Scientist: The target is an Nmd3 N-terminal domain-containing protein from a Candidatus Woesearchaeota archaeon.

Target sequence: MPSSSRSSKPLSKALTYRYKPPGDKHENYFEAKLQLRPYDESMIRFAIDQIDNNNKVRIAKVVELKTGVDFYLSSRKFAAMMGKKLKKKFPGGKVLVTKTLFGQNKQTSKIIYRVTVLFRLN

Starting minibinder: DHEDLEEIEEIAIEVFNRRGLRYARRGGSLRVYRRNNRLLARIRFETESDDFVVELVLTDNRGQPSFAEIDSRAEVREAIELYLEALEEQQ

Predicted complex (target, then binder):
């Protein structure tokens, strides 16, 4: 009899506990934003679990809205992968990937950009 | 070429109409407005190949451009809907 569920932790607590500044205390630097819409507990918990299971990604900031959650992430690659994983886990959902220019290294011609991954369930 | 862009513009306008948003064509872009007449976004389409590939240039009311590459008409409508819906949900 499953009277107590492992998924019973409040979502607001899970979101708050995961915010941890990077070791570089001068920056809430991020390379990507993962926008989840609407505020769906199973989708948001799936994203938290994926972030927690990846030791190379960090959360710089979490913005909780009535309409969803935005994760500001340290890894563009992770955010792009999350878009694909969300599409697989919730196949009725829709994804939009956009890029925003943040800067450019003049000598290497390397474009510095951020990625926004928007996933909307429904 | 030019027919493709006209079709894509019509798709965007259909999205604006369904969402009750006013728009204007200005300087190669579609300007989309909130009900309070403030700018919501500017949307521009570019295509360069014989294949249907469209680059959406999506600029919010703060002037921050975002870029998406789209390779079907159905995906153009979906992208514009997602983008505008997310902007309307932000304060």
């Amino acid at each position: 009899m499953p009277s107590s569920s492992r998924s019973s932790k409040p979502l607001s607590k899970a979101l708050t506990y995961r915010y941890k500044p990077p070791g570089d205390k001068h920056e809430n630097y991020f390379e990507a934003k993962l926008q989840l819409r609407p505020y769906d507990e199973s989708m948001i918990r799936f994203a938290i679990d994926q972030i927690d299971n990846n030791n190379k990604v960090r959360i710089a900031k979490v913005v909780e809205l009535k309409t969803g959650v935005d994760f500001y992430l340290s890894s563009r690659k992770f955010a792009a992968m999350m878009g694909k994983k969300l599409k697989k886990k919730f196949p009725g959902g829709k994804v939009l990937v956009t890029k925003t220019l943040f800067g450019q290294n003049k000598q290497t011609s390397k474009i510095i950009y951020r990625v926004t991954v928007l996933f909307r369930l429904n | 070429d030019h027919e493709d862009l006209e079709e894509i513009e019509e798709i965007a306008i259909e999205v604006f109409n369904r969402r009750g948003l006013r728009y204007a064509r200005r300087g190669g872009s579609l300007r989309v407005y909130r009900r309070n007449n403030r700018l919501l976004a500017r949307i521009r389409f570019e295509t360069e190949s014989d294949d249907f590939v469209v680059e959406l240039v999506l600029t919010d009311n703060r002037g921050q451009p975002s870029f998406a590459e789209i390779d079907s008409r159905a995906e153009v409508r979906e992208a514009i809907e997602l983008y505008l819906e997310a902007l309307e949900e932000q304060q």

Colleague: All structures and effects on binding here are computed, so they are presumably reasonable guesses, but none is a measurement.

Scientist: The first trial is Ser66→Asn, in the binder's fifth strand. The serine rests against target Thr98 and hydrogen-bonds to target Thr100. What happens?

Colleague: Predicted affinity falls. Asparagine keeps the Thr98 contact but loses the hydrogen bond. It may be too large for the space serine occupies.

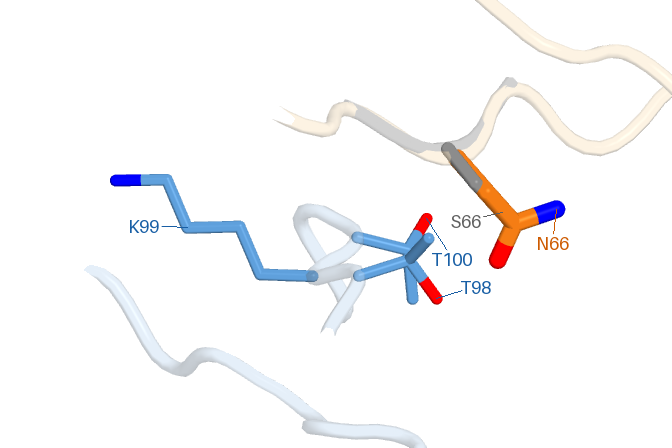
Ser66→Asn near Thr98, Lys99 and Thr100, with the old side chain gray, the new one orange and target residues blue. Each close-up shows one of several predicted models, with close polar atoms joined by dashes; the text goes by what most predictions agree on, which may be fewer bonds.

Scientist: What about Tyr83→Asn, in the binder's second helix? The tyrosine only grazes target Leu96.

Colleague: The calculation strongly disfavors it and finds no reliable binding arrangement. So light a contact hardly explains that, but the ring may support the binder's own fold.

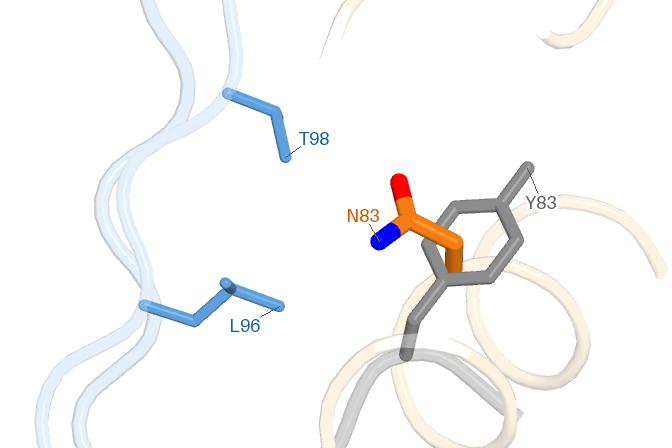
Tyr83→Asn with target Leu96 and Thr98.

Scientist: Binder Phe67, in the fifth strand, forms a backbone hydrogen bond with target Lys99 and lies against target Leu101. How does Phe67→Tyr fare?

Colleague: Predicted affinity is about unchanged, so the starting design remains the incumbent. The backbone bond survives, while the Leu101 contact and binder Ser66's bond to target Thr100 disappear. Another aromatic ring seems an adequate replacement.

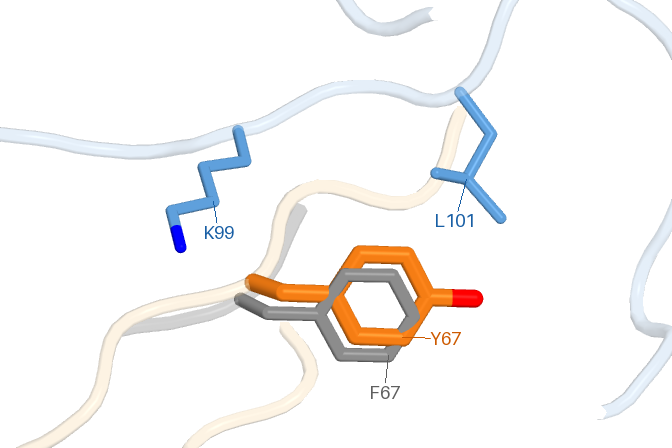
Phe67→Tyr beside target Lys99 and Leu101.

Scientist: And Ala79→Ile, where the second helix brushes target Leu96?

Colleague: The modelled interface deteriorates sharply, leaving the binder's placement uncertain. Isoleucine could suit a leucine neighbor chemically, but there is probably no room for it.

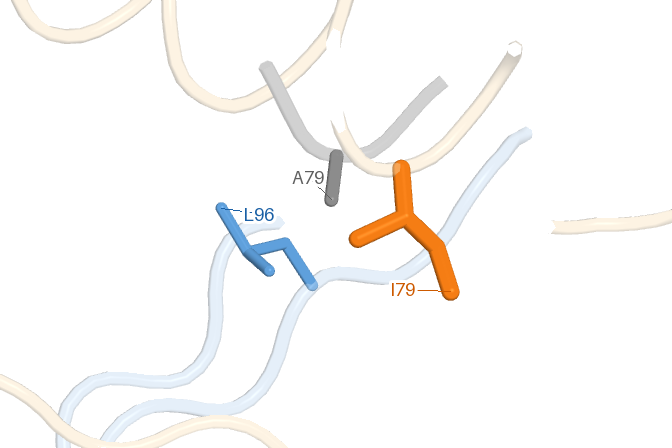
Ala79→Ile next to target Leu96.

Scientist: Glu81, on the same helix, makes marginal contact with target Lys94. What does Glu81→Leu do?

Colleague: It is predicted to weaken binding. Leucine makes no lasting contact with the target, and binder Ser66 loses its bond to target Thr100. A negative charge near the lysine may help even without a salt bridge.

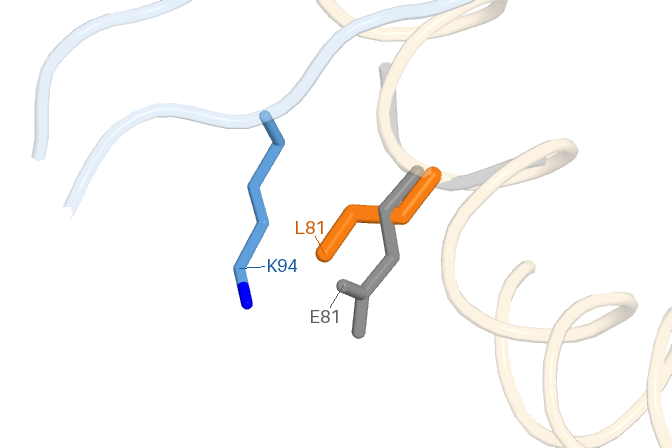
Glu81→Leu with target Lys94.

Scientist: Further along, Glu85 lies against target Arg120 and forms a salt bridge with it. What about Glu85→Asn?

Colleague: That variant is predicted to bind more weakly. Asparagine has no salt bridge and hardly reaches Arg120, although binder Leu82 gains contact with target Leu118. It may offer the arginine too little, in either charge or packing surface.

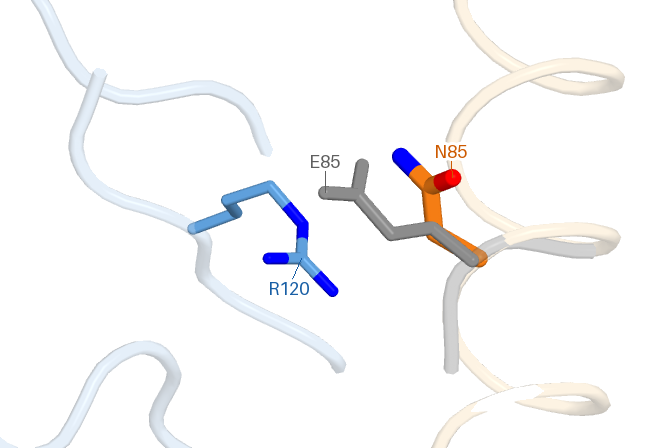
Glu85→Asn beside target Arg120.

Scientist: Glu3 sits in a loop at the binder's N-terminus and has no persistent contact with the target. Does Glu3→Ala matter?

Colleague: Predicted affinity rises, and this design becomes the incumbent. Alanine makes no lasting contact either, so the contacts don't explain the gain.

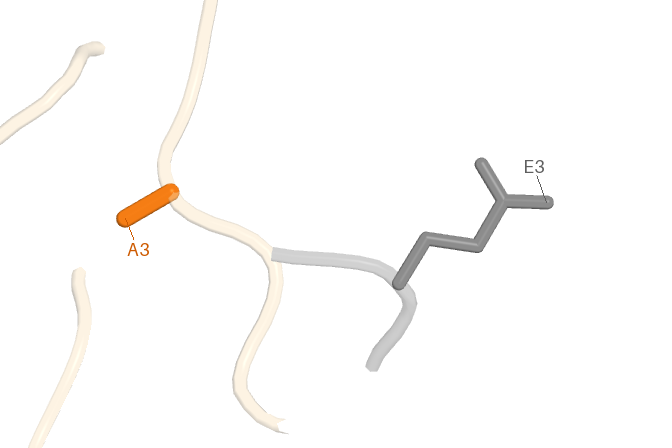
Glu3→Ala, with the old binder superimposed on the new pose and no target residue near enough to draw.

Scientist: With Ala3 in place, Ser66 touches target Thr98 without the bond to Thr100. How about Ser66→His?

Colleague: The calculation disfavors it. Histidine still meets Thr98, and binder Gln64 and the backbone of binder Pro65 gain hydrogen bonds to target Thr100. However, binder Leu82 loses the contact it has with target Val95 in the incumbent. The larger side chain may shift how the binder sits.

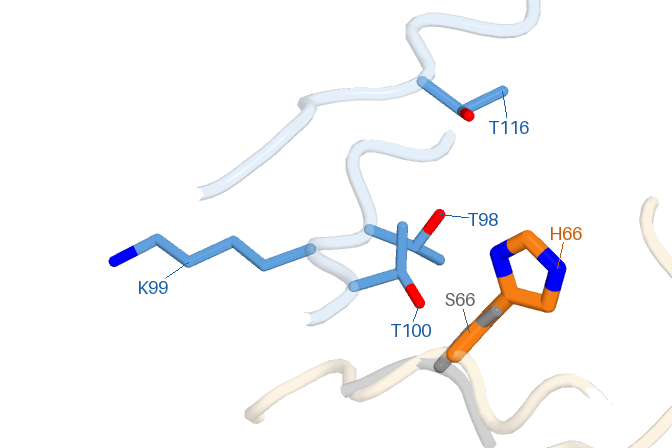
Ser66→His among target Thr98, Lys99, Thr100 and Thr116.

Scientist: Thr47, in the binder's third strand, makes no sustained contact with the target. What comes of Thr47→Pro?

Colleague: Predicted affinity falls steeply, though proline also stays clear of the target. Proline lacks a backbone NH and restricts the chain's shape, so it probably disrupts the binder's sheet.

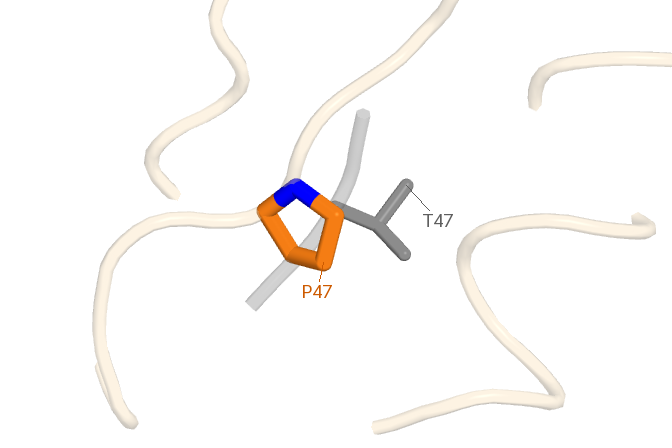
Thr47→Pro, with no target residue close enough to show.

Scientist: Back at the serine against target Thr98, what does Ser66→Tyr give?

Colleague: It is predicted to bind much more weakly, and no dependable complex emerges. Tyrosine is the bulkiest replacement so far at this position, which supports the idea that space is tight.

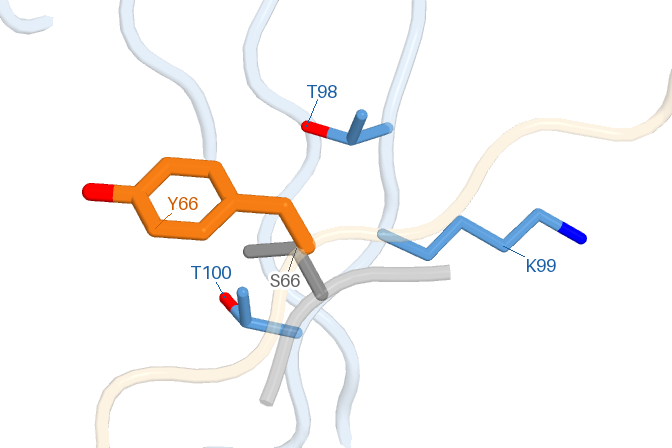
Ser66→Tyr, overlaid on the earlier design's pose, with target Thr98, Lys99 and Thr100.

Scientist: Glu78, in the second helix, rests against target Lys94. How does Glu78→Trp do?

Colleague: It is heavily disfavored by the calculation, which cannot place the binder with confidence. The substitution removes a negative charge beside a lysine and adds a large ring, and either could be responsible.

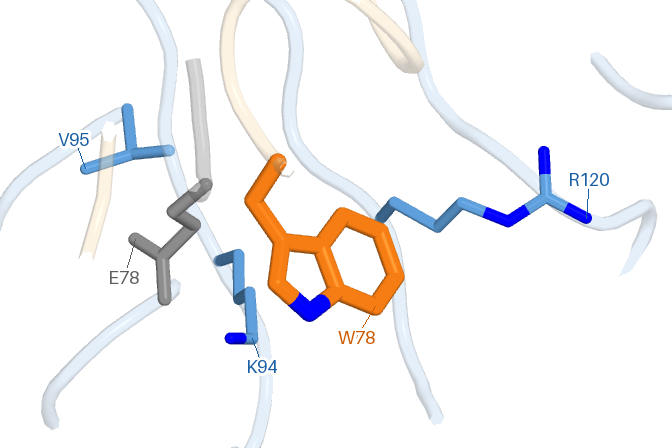
Glu78→Trp with target Lys94, Val95 and Arg120.

Scientist: And Ala79→Trp, at the alanine that lightly touches target Leu96?

Colleague: Again the modelled interface deteriorates badly, with no settled binding mode. Isoleucine and tryptophan differ in shape but both far exceed alanine in size, so crowding is the likely cause.

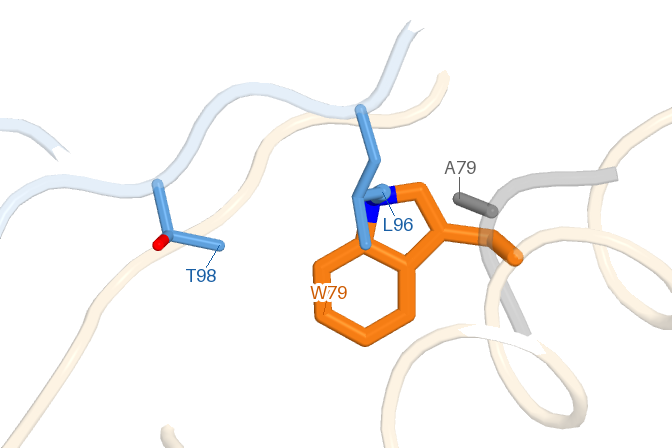
Ala79→Trp near target Leu96 and Thr98.

Scientist: In the incumbent, Phe67's steady contact is its backbone bond to target Lys99. What happens with Phe67→Gln?

Colleague: Predicted affinity drops a long way, and the docking becomes unreliable. Glutamine has the same backbone groups, yet only tyrosine was tolerated. I infer that an aromatic ring helps hold this strand in position for pairing with the target.

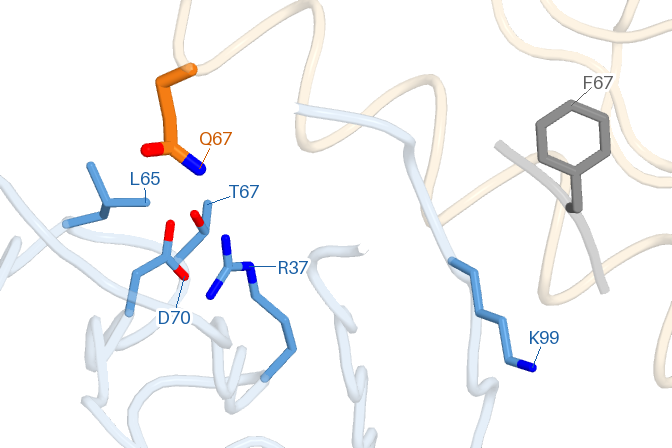
Phe67→Gln, overlaid on the earlier design's pose, with target Arg37, Leu65, Thr67, Asp70 and Lys99.

Scientist: What about Ser66→Asp, replacing the serine beside target Thr98 with an acid?

Colleague: This is predicted to weaken binding. Aspartate hydrogen-bonds to target Thr100 but gives up Thr98, and binder Leu82 loses target Val95. All four replacements are larger than serine and all are disfavored, so fit seems to matter more than a bond to Thr100.

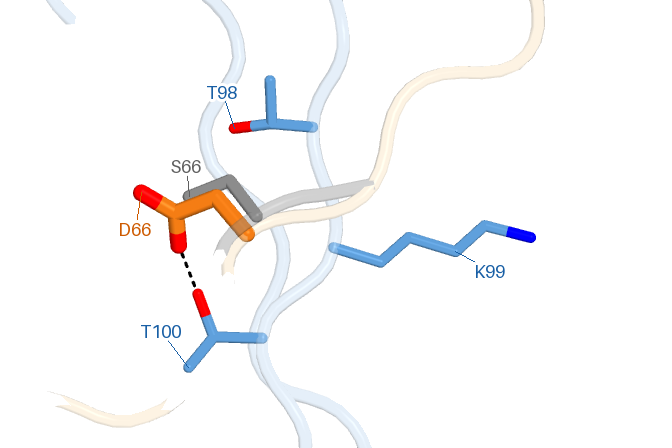
Ser66→Asp beside target Thr98, Lys99 and Thr100.

Scientist: Glu89, near the end of the second helix, forms salt bridges with target Arg37 and Arg120 and touches target Thr67. How does Glu89→Leu fare?

Colleague: The variant is predicted to bind far more weakly, with no trustworthy placement on the target. Leucine cannot pair with either arginine, so the acid probably anchors this end of the helix.

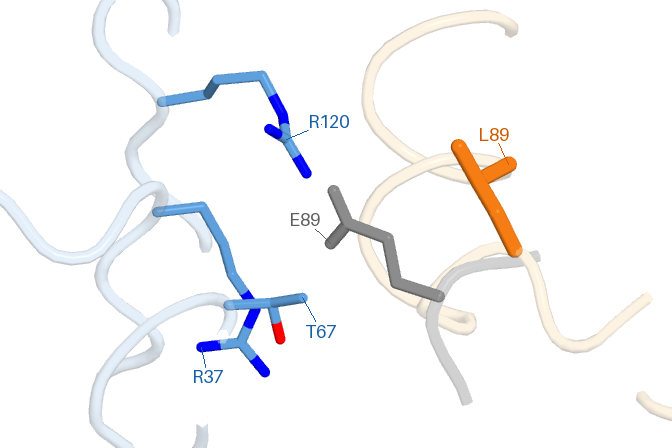
Glu89→Leu, overlaid on the earlier design's pose, with target Arg37, Thr67 and Arg120.

Scientist: Ala68, in the fifth strand, skims target Leu96, Val97 and Thr98. What does Ala68→Ser do?

Colleague: Predicted affinity falls sharply. Serine gains a hydrogen bond to the backbone of target Val97, but binder Ser66 loses target Thr98 and binder Leu82 loses target Val95. Accommodating the hydroxyl may disturb the surrounding fit.

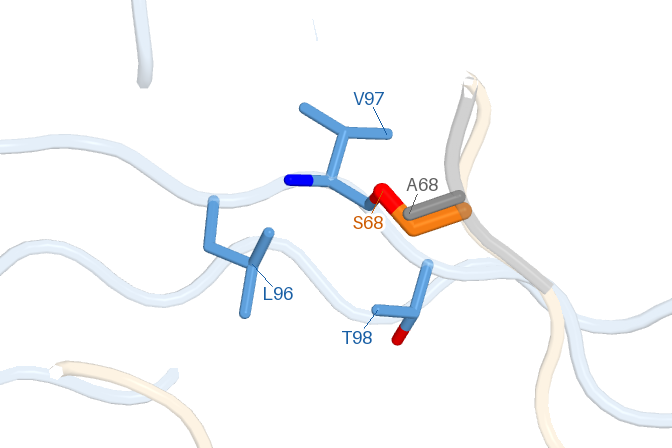
Ala68→Ser with target Leu96, Val97 and Thr98.

Scientist: Returning to the tyrosine that grazes target Leu96, what about Tyr83→Phe?

Colleague: Predicted binding is essentially level, and the incumbent stays. Phenylalanine makes the same light contact. Alongside the asparagine result, this suggests that the ring matters and the hydroxyl is dispensable.

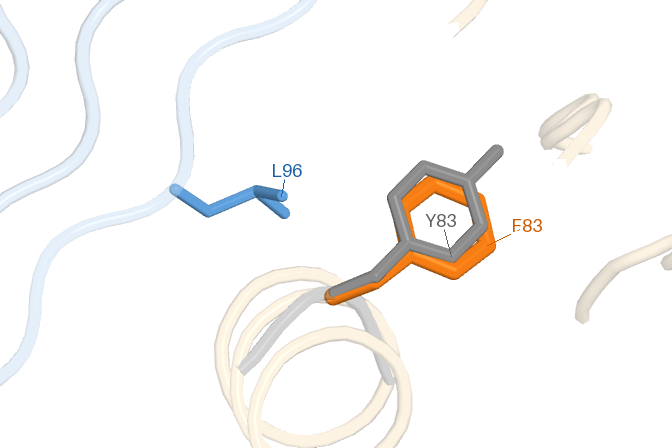
Tyr83→Phe next to target Leu96.

Scientist: Glu85 still has its packing contact and salt bridge with target Arg120. What happens with Glu85→Val?

Colleague: The modelled interface improves, and Val85 joins Ala3 in the new incumbent. Valine forms no salt bridge but stays snug against Arg120, perhaps along its hydrocarbon portion. Asparagine lost most of that contact too, so packing appears more important here than charge.

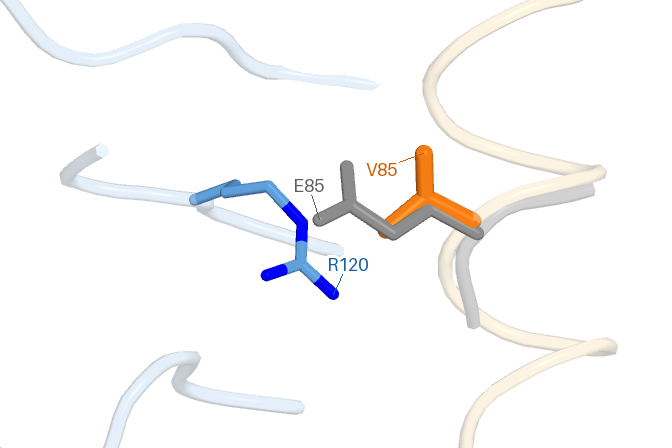
Glu85→Val beside target Arg120.

Scientist: Its neighbor Ala86 just reaches target Leu118 and Arg120. How does Ala86→Tyr do?

Colleague: It is predicted to strengthen binding and is carried forward. Tyrosine lies against target Gln35 and Leu118 and hydrogen-bonds to Gln35. The ring probably fills space that alanine left open, with its hydroxyl meeting a polar partner. That seems to outweigh the loss of binder Glu89's salt bridge to target Arg37.

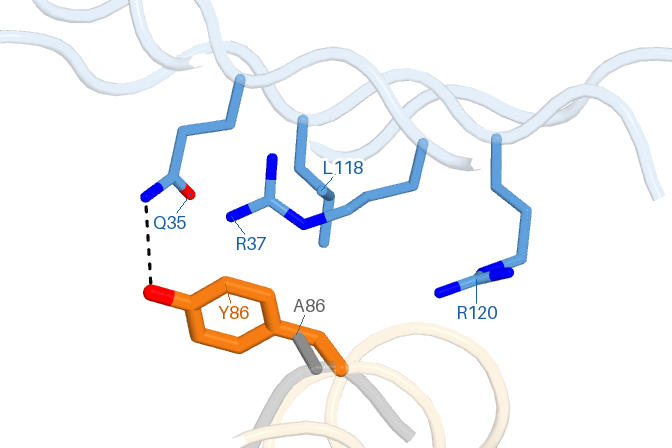
Ala86→Tyr among target Gln35, Arg37, Leu118 and Arg120.

Scientist: Which design comes out best overall?

Colleague: The one with Glu3→Ala + Glu85→Val + Ala86→Tyr. It is predicted to bind far more tightly than the starting design, and its interface is modelled with confidence.

Final sequence: DHADLEEIEEIAIEVFNRRGLRYARRGGSLRVYRRNNRLLARIRFETESDDFVVELVLTDNRGQPSFAEIDSRAEVREAIELYLVYLEEQQ

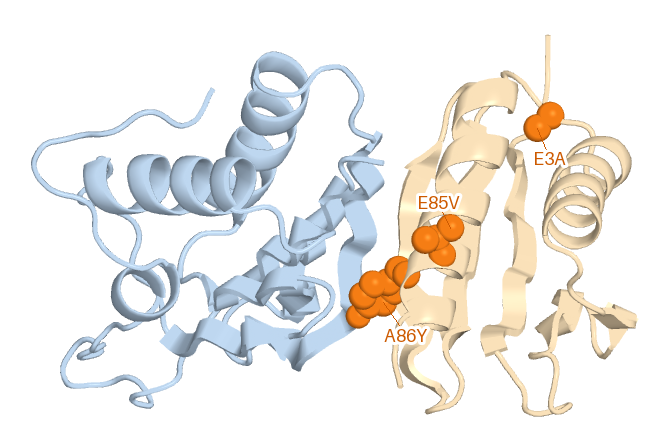
The whole final complex, with the target pale blue, the binder pale orange and the side chains that differ from the start as orange spheres.

Scientist: So what does this target want from a binder?

Colleague: The predictions favor a strand that pairs with the target's backbone and a helix that lies across its sheet. On the binder's strand, they favor a small serine at 66 against target Thr98, an aromatic residue at 67 with its backbone bonded to target Lys99, and alanine at 68.

On the helix, binder Leu82 is central, touching target Lys94, Val95, Leu96, Leu118 and Arg120, though no trial tests replacing it. Around it, the predictions favor alanine at 79, an aromatic ring at 83 against target Leu96, valine at 85 against target Arg120, and tyrosine at 86 reaching target Gln35 and Leu118. They also favor keeping the glutamates at 78 and 81, near target Lys94, and at 89, which touches target Thr67 and retains its salt bridge to target Arg120.

They disfavor added bulk at binder positions 66 and 79, polar amides in place of the rings at 67 and 83, proline in the third strand, and new hydrogen bonds that come at the cost of existing packing.